The target is a carboxymuconolactone decarboxylase-like domain-containing protein.

Target sequence: MQSRMPGIYSLAADGYQAMIALEAFIGRGGVPRSTLDLVRLRVSQINGCAVCVDMHARDAKKAGETDERIWSIAAWRETPYYSDEERAAFALAEAATRLADHPEGVSDAVWDEAADHYSEEDLAVLVMAIASINAWNRINATTRRPVAS

Starting minibinder: MKVKVYLMYGDDSDDSIEIDGGVKTLEEVKKLAVKILKDPELIKQFKKPDKLLEDAKEIFVYAELAEKNGKRYYSVAVYNPDEFPKVIKLEIKN

The predicted pose of the binder on its target:
Amino acid sequence: MQSRMPGIYSLAADGYQAMIALEAFIGRGGVPRSTLDLVRLRVSQINGCAVCVDMHARDAKKAGETDERIWSIAAWRETPYYSDEERAAFALAEAATRLADHPEGVSDAVWDEAADHYSEEDLAVLVMAIASINAWNRINATTRRPVAS
Amino acid sequence: MKVKVYLMYGDDSDDSIEIDGGVKTLEEVKKLAVKILKDPELIKQFKKPDKLLEDAKEIFVYAELAEKNGKRYYSVAVYNPDEFPKVIKLEIKN
């Protein structure tokens, strides 16, 4: 399967560079890499971005994530593999990804739980990370970027 | 001159190594970042080693001078088309 626009990152080089700069900001923040990997995987599943699901599952595994935590992320509410702060991040990420499904957007309950676990600075980084992975998902899904073999 | 290098995993500020050899330009910073990420002996020195790029044939880098609490450091995102960007911090020692 071939992308609709294999050259998109060359054609939009400055835009791609802006996305990389945003990722540099996110990565130097205080949100653990493990949390970012799992958030990125979960958001990618919700958005149906096949290349992104494959990439983030592989990245998490290479970074030392357990198999159970990777394959259970879609059912995080019903499994015992995540901390309360991780669960708060997942709830925030799901709500912020599914804005069209909720008239009130991200509820106060979801926001308040995240704010109880993350400093204001780290919560801002998490919000930016959620927005960023949604953007990557949209770029890759719109252009039908194939799973790398 | 020594550079203190962190892998940016968020919750372990102690996960760093020191490398001889000062860096003075963004190009030198980029080369050092690639060297660290592709060198298994350097990666092993971190508490939570990241091997995501160690087999990559082609690595691209973005680097910038950043500042936090009045202290300047180099922030580097290392990437290629098949992998998600990785971030390291190089703190320059006086």
């Amino acid at each position: 399967m071939q992308s609709r626009m294999p050259g998109i990152y060359s054609l939009a080089a400055d835009g791609y560079q802006a996305m990389i700069a945003l990722e540099a900001f996110i990565g130097r923040g205080g949100v653990p890499r493990s949390t970012l990997d799992l958030v990125r995987l979960r958001v990618s599943q919700i958005n149906g971005c096949a290349v992104c699901v494959d990439m983030h599952a592989r990245d998490a595994k290479k970074a030392g994530e357990t198999d159970e935590r990777i394959w259970s992320i879609a059912a995080w509410r019903e499994t015992p593999y995540y901390s309360d702060e991780e669960r708060a991040a997942f709830a925030l990420a799901e709500a912020a990804t599914r804005l069209a499904d909720h008239p009130e957007g991200v509820s106060d309950a979801v926001w308040d739980e995240a704010a109880d676990h993350y400093s204001e600075e780290d919560l801002a980084v998490l919000v930016m990370a959620i927005a960023s992975i949604n953007a990557w998902n949209r770029i890759n899904a719109t252009t039908r970027r194939p799973v790398a073999s | 001159m020594k550079v203190k290098v962190y892998l940016m995993y968020g919750d372990d500020s102690d996960d760093s190594i020191e490398i001889d050899g000062g860096v003075k330009t963004l190009e030198e910073v980029k080369k050092l970042a690639v060297k660290i990420l592709k060198d298994p002996e350097l990666i092993k020195q971190f508490k939570k080693p990241d091997k995501l790029l160690e087999d990559a044939k082609e690595i691209f880098v973005y680097a910038e001078l950043a500042e936090k609490n009045g202290k300047r450091y180099y922030s580097v995102a290392v990437y290629n088309p098949d992998e998600f960007p990785k971030v390291i911090k190089l703190e320059i020692k006086n």

Every structure and binding outcome here is a computer prediction, and none has been measured in the lab.

## Step 1: V87N

The binder's Val87, on strand 5, only grazes the target's Glu23. Introduced into this binder, V87N is a predicted setback for binding, so the starting design remains the parent, the best design so far. The variant cannot be placed reliably on the target, perhaps because polar asparagine suits a strand less well than valine.

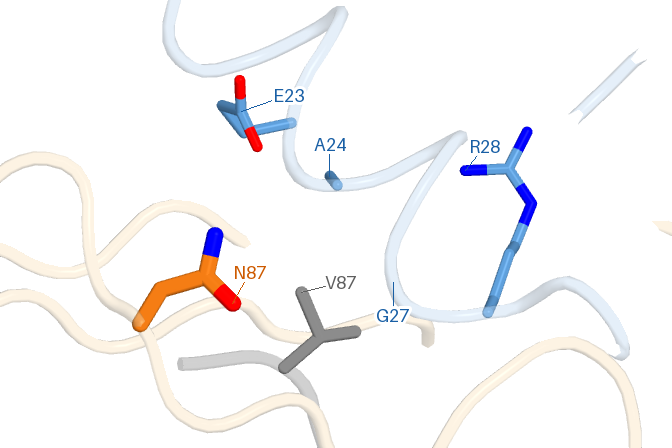
V87N laid onto the parent's pose, with the old side chain gray, the new one orange, and target residues Glu23, Ala24, Gly27 and Arg28 blue. The close-ups each come from a single predicted structure, whose polar contacts are dashed; the text counts only contacts that most of the models share.

## Step 2: M8D and F84M

Both changes fall in binder loops. Met8 brushes the target's Gly27, while Phe84 nestles against the target's Met55, His56 and Trp136. The binder with M8D and F84M is predicted to underperform the parent. No dependable complex emerges. Losing the aromatic ring may matter, but so may the new charge at position 8.

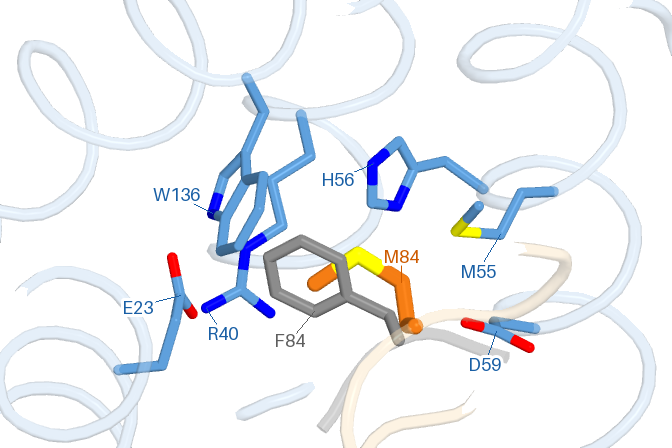
F84M with target residues including Met55, His56 and Trp136.

## Step 3: A66S and F84D

The binder's Phe84 now changes alongside Ala66, which rests against the target's Arg28 from strand 3. Together, A66S and F84D hurt computed binding. The binder's position is uncertain. Aspartate seems a poor match for the methionine and aromatic rings around position 84, though its effect cannot be separated from the serine's.

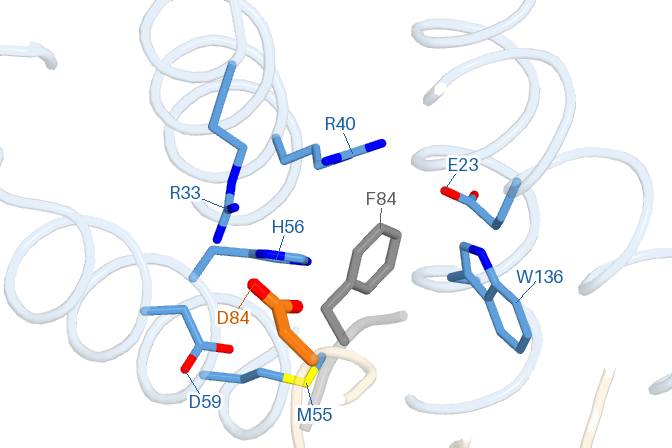
F84D with target residues including Met55, His56, Asp59 and Trp136.

## Step 4: F84R

This time only the binder's Phe84 changes, putting arginine where the ring meets the target's Met55, His56 and Trp136. F84R is predicted to disfavor complex formation, and the parent stays. There are no trustworthy new contacts to inspect, but a preference for an aromatic ring would fit all three replacements.

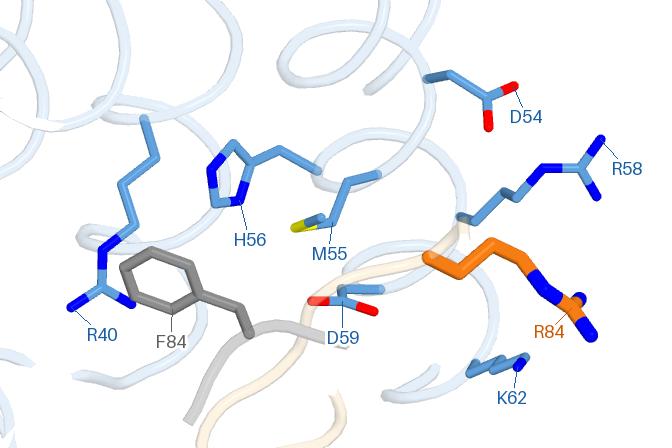
F84R laid onto the parent's pose, with target residues including Met55, His56 and Asp59.

## Step 5: N69K and Y79A

The binder's Asn69 sits in a loop with no lasting target contact, and its Tyr79, on strand 4, leans on the target's Tyr16 and Ile20. Introduced together, N69K and Y79A are a large improvement in predicted binding, and this variant becomes the parent.

Lys69 makes no lasting contact either, while Ala79 still touches the target's Ile20. The binder's Phe60 now settles against the target's Tyr16 and Ile20, and its Glu58 hydrogen bonds to the target's Ser10. Removing a bulky tyrosine may let the sheet sit closer to this helix, although neither change is tested alone.

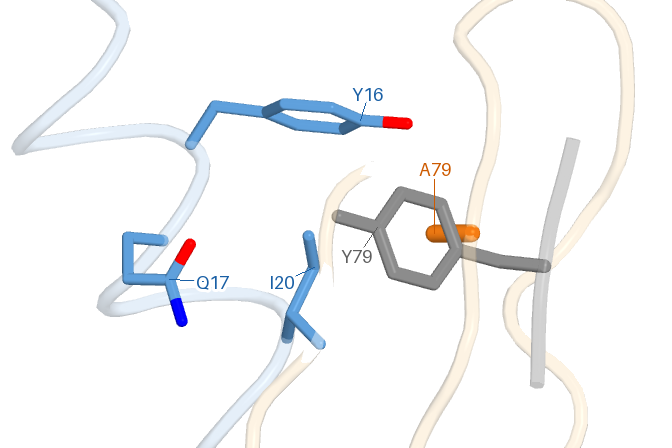
Y79A with the target's Tyr16, Gln17 and Ile20.

## Step 6: A66V

In the new parent, Ala66 only just reaches the target's Arg28. The binder with A66V is predicted to outbind the parent, and the change is carried forward.

Val66 presses against that arginine. Elsewhere, the binder's Lys48 touches the target's Ala63 and hydrogen bonds to its backbone, and the binder's Lys69 forms a salt bridge with the target's Glu121. Valine suits strands, and its extra methyl groups probably fill space beside the arginine's long side chain.

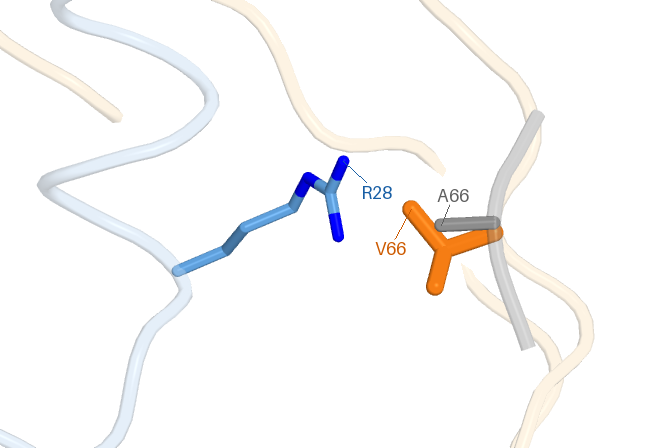
A66V beside the target's Arg28.

## Step 7: E83L

Glu83, in a binder loop, makes glancing contact with the target's Met55. When modelled, E83L hurts binding badly and is dropped.

Leu83 only skims the target's Met55 and Arg145, and the binder shifts. Its Ala79 and Pro81 meet the target's Tyr16, and its Phe84 meets the target's Tyr9. Meanwhile, its Lys48 and Phe60 let go of the target's Ala63 and Ile20, respectively. The new arrangement appears to be a poor trade, though the contacts do not explain why leucine prompts it.

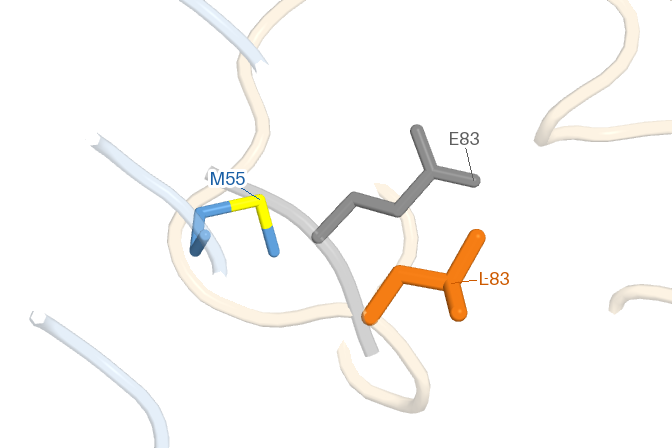
E83L beside the target's Met55.

## Step 8: F60R and Y62V

On binder strand 3, Phe60 covers the target's Ala13, Tyr16 and Ile20, and Tyr62 covers the target's Ala21 and Ala24. F60R with Y62V is expected to strongly disfavor complex formation. The prediction gives no clear docking arrangement. Removing both rings plausibly leaves a largely nonpolar helix face poorly covered.

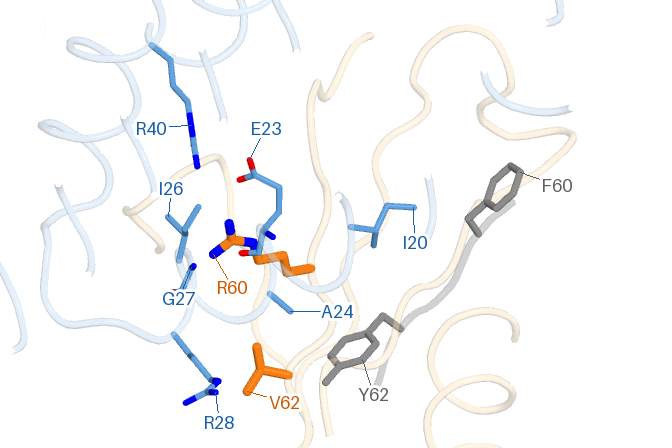
F60R and Y62V laid onto the parent's pose, with target residues including Ile20, Glu23 and Ala24.

## Step 9: S75W

The binder's Ser75, on strand 4, lightly touches the target's Ala24 and Arg28. In this binder, S75W is roughly neutral for predicted binding, so the parent keeps its serine.

Trp75 lies across the target's Ala24, Gly27 and Arg28 and hydrogen bonds to the backbone of that alanine. However, the binder's Val66 loses the target's Arg28, and its Lys48 loses the target's Ala63. The gains and losses seem to cancel.

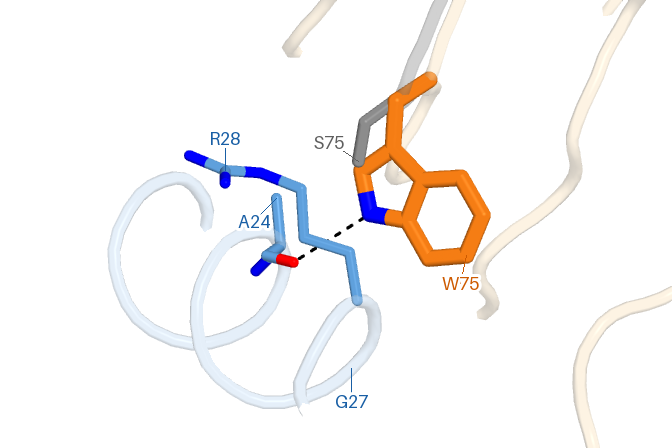
S75W with the target's Ala24, Gly27 and Arg28.

## Step 10: E64R and A77Q

The binder's Glu64, on strand 3, forms a salt bridge with the target's Arg28, and its Ala77, on strand 4, fits against the target's Ile20 and Ala24. The binder with E64R and A77Q falls far short of the parent in predicted binding. Its placement is unresolved. Arginine facing arginine could repel, and glutamine could crowd a space that suits alanine.

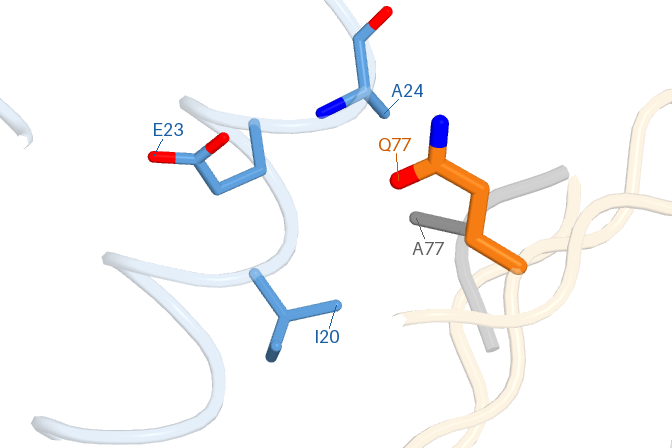
A77Q with the target's Ile20, Glu23 and Ala24.

## Step 11: V61S and E64R

The backbone of the binder's Val61, on strand 3, hydrogen bonds to the target's Gln17, while Glu64 pairs with the target's Arg28. Evaluated together, V61S and E64R sharply reduce computed binding. Again the complex is too uncertain to read. The charge reversal shared with the previous step is a natural suspect, but it is never tested alone, and serine may also weaken the strand.

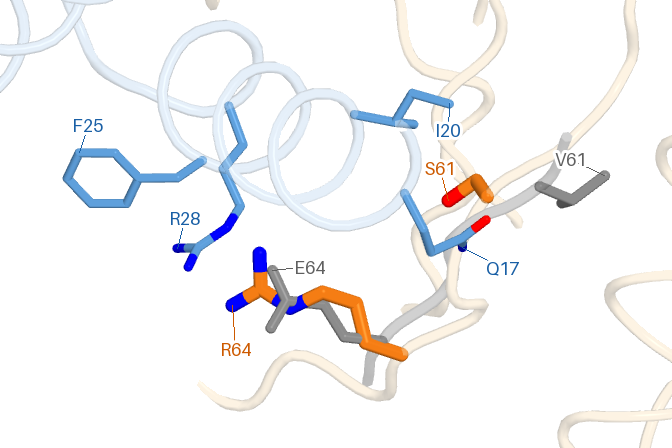
V61S and E64R laid onto the parent's pose, with the target's Gln17, Ile20, Phe25 and Arg28.

## Step 12: Y62M and E64D

The binder's Tyr62 lies over the target's Ala21 and Ala24, and its Glu64 reaches the target's Arg28. Y62M with E64D is predicted to disfavor complex formation, leaving the parent in place.

Met62 touches the target's Gln17, Ile20 and Ala21, but Asp64 finds no stable partner. The binder gains contacts elsewhere, including a salt bridge from its Asp50 to the target's Arg33, yet loses the hydrogen bonds made by its Lys48 and Val61. Aspartate keeps the charge but may be too short, and the missing ring could contribute too.

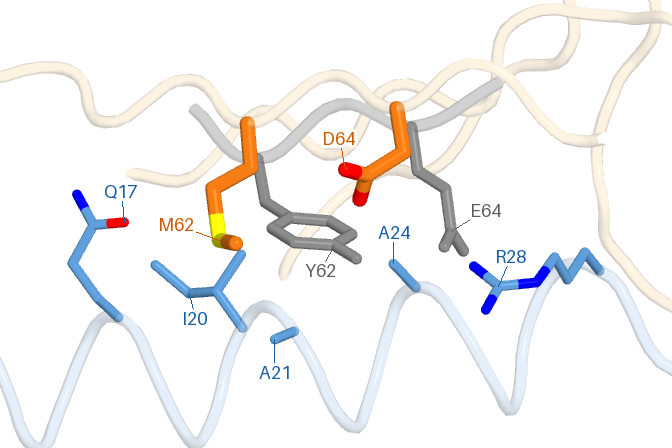
Y62M and E64D with the target's Gln17, Ile20, Ala21, Ala24 and Arg28.

## Step 13: F60Y

The binder's Phe60, against the target's Ala13, Tyr16 and Ile20, gains a hydroxyl group. Introduced here, F60Y is an improvement for predicted binding and joins the parent.

Tyr60 stays on the target's Tyr16 and Ile20 but leaves Ala13, and the binder's Glu58 loses its hydrogen bond to the target's Ser10. In exchange, the binder's Asp50 pairs with the target's Arg33, while the target's Arg28 gains packing from the binder's Tyr73 and a hydrogen bond from its Ser75. The benefit may come from subtly reseating the sheet.

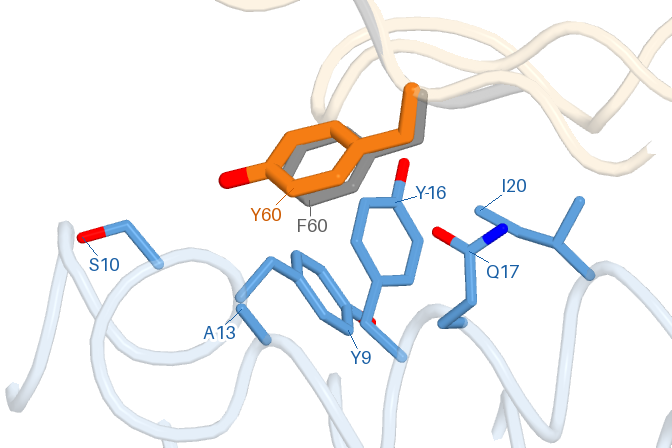
F60Y with target residues including Ala13, Tyr16, Gln17 and Ile20.

## Step 14: Y62V and Y73W

The binder's Tyr62 still covers the target's Ala21 and Ala24, and its Tyr73, on strand 4, flanks the target's Arg28. The binder with Y62V and Y73W is predicted to underperform the parent by a wide margin. No convincing binding mode appears. Valine may be too small or tryptophan too large, and this pairing cannot tell us which.

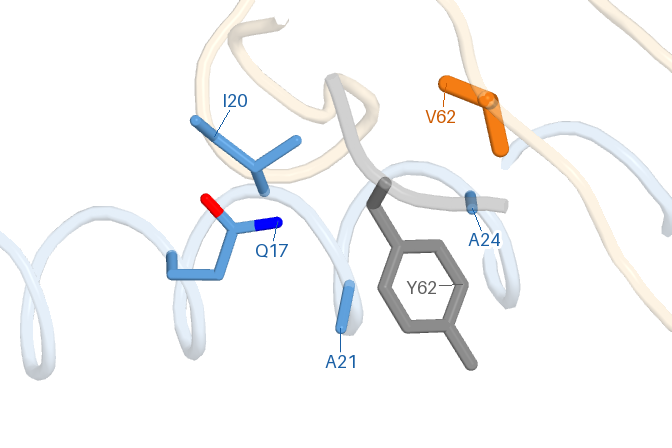
Y62V with the target's Gln17, Ile20, Ala21 and Ala24.

## Step 15: Y62K

Here the binder's Tyr62, over the target's Ala21 and Ala24, changes alone. When modelled, Y62K hurts binding severely.

Lys62 retains only the target's Ala21. The binder's Val61 and Asn80 lose backbone hydrogen bonds to the target's Gln17 and Tyr16, respectively, and its Ala77 comes off the target's Ile20. A flexible, charged chain seems unable to support the surrounding interface as a broad ring does.

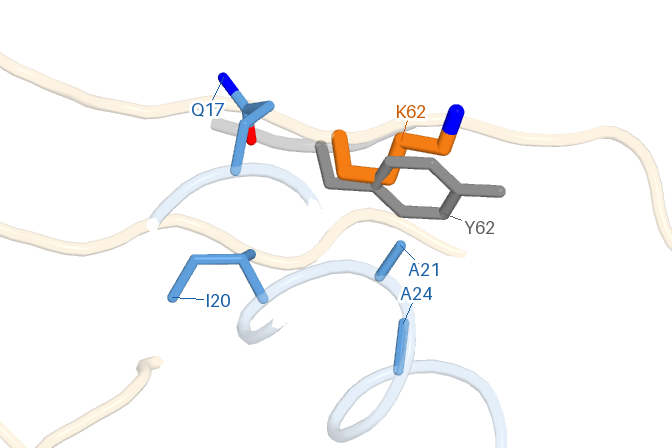
Y62K with the target's Gln17, Ile20, Ala21 and Ala24.

## Step 16: Y62I and V87K

In this parent, Val87 sits against the target's Ala24 and Gly27, and Tyr62 against the target's Ala21 and Ala24. Y62I with V87K is expected to greatly disfavor complex formation, so neither is kept. The new contacts cannot be assigned with confidence. Isoleucine lacks tyrosine's flat face, and lysine brings charge to a nonpolar patch, so either could be responsible.

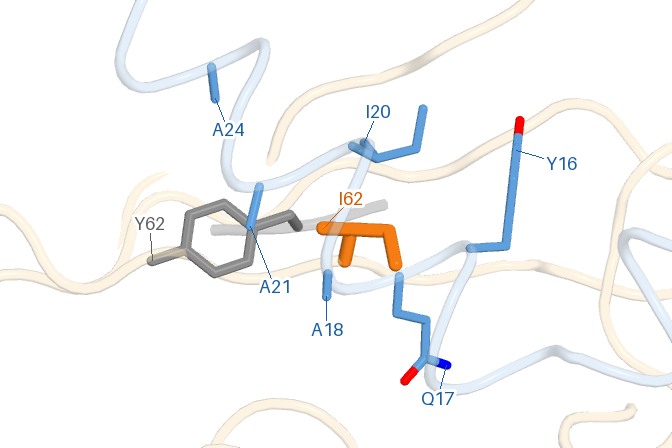
Y62I with target residues including Gln17, Ile20, Ala21 and Ala24.

## The best design

The variant from step 13 ranks highest, with far better predicted binding than the start. It carries F60Y, A66V, N69K and Y79A.

Final sequence: MKVKVYLMYGDDSDDSIEIDGGVKTLEEVKKLAVKILKDPELIKQFKKPDKLLEDAKEIYVYAELVEKKGKRYYSVAVANPDEFPKVIKLEIKN

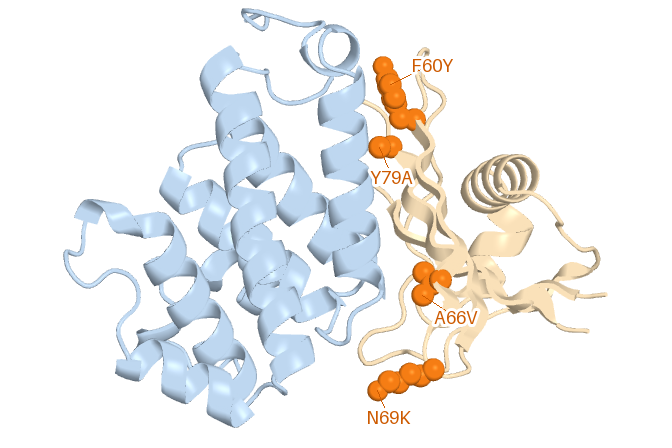
The final complex, with the target pale blue, the binder pale orange, and side chains that differ from the start as orange spheres.

## What this target wants

The predictions favor a binder sheet that fits closely along the target helix from Tyr16 to Arg28. On the binder, that means aromatic rings at 60 and 62, with tyrosine the best tried at both, next to small residues at 77 and 79 and a nonpolar valine at 87. In the loop, they favor phenylalanine at 84, against the target's Met55, His56 and Trp136.

Around the target's Arg28, the favored binder offers Glu64 for a salt bridge, Val66 and Tyr73 for packing, and Ser75 for a hydrogen bond. Its Asp50, Lys68 and Asp82 add salt bridges to the target's Arg33, Glu121 and Arg145, respectively, though no step tests these directly.

The predictions argue against removing the rings at 60, 62 or 84, shortening or reversing the acid at 64, placing polar side chains at 77 or 87, and putting leucine at 83. Several of these warnings rest on paired changes, so the clearest come from positions 62, 83, 84 and 87, where a single change is enough to lower predicted binding.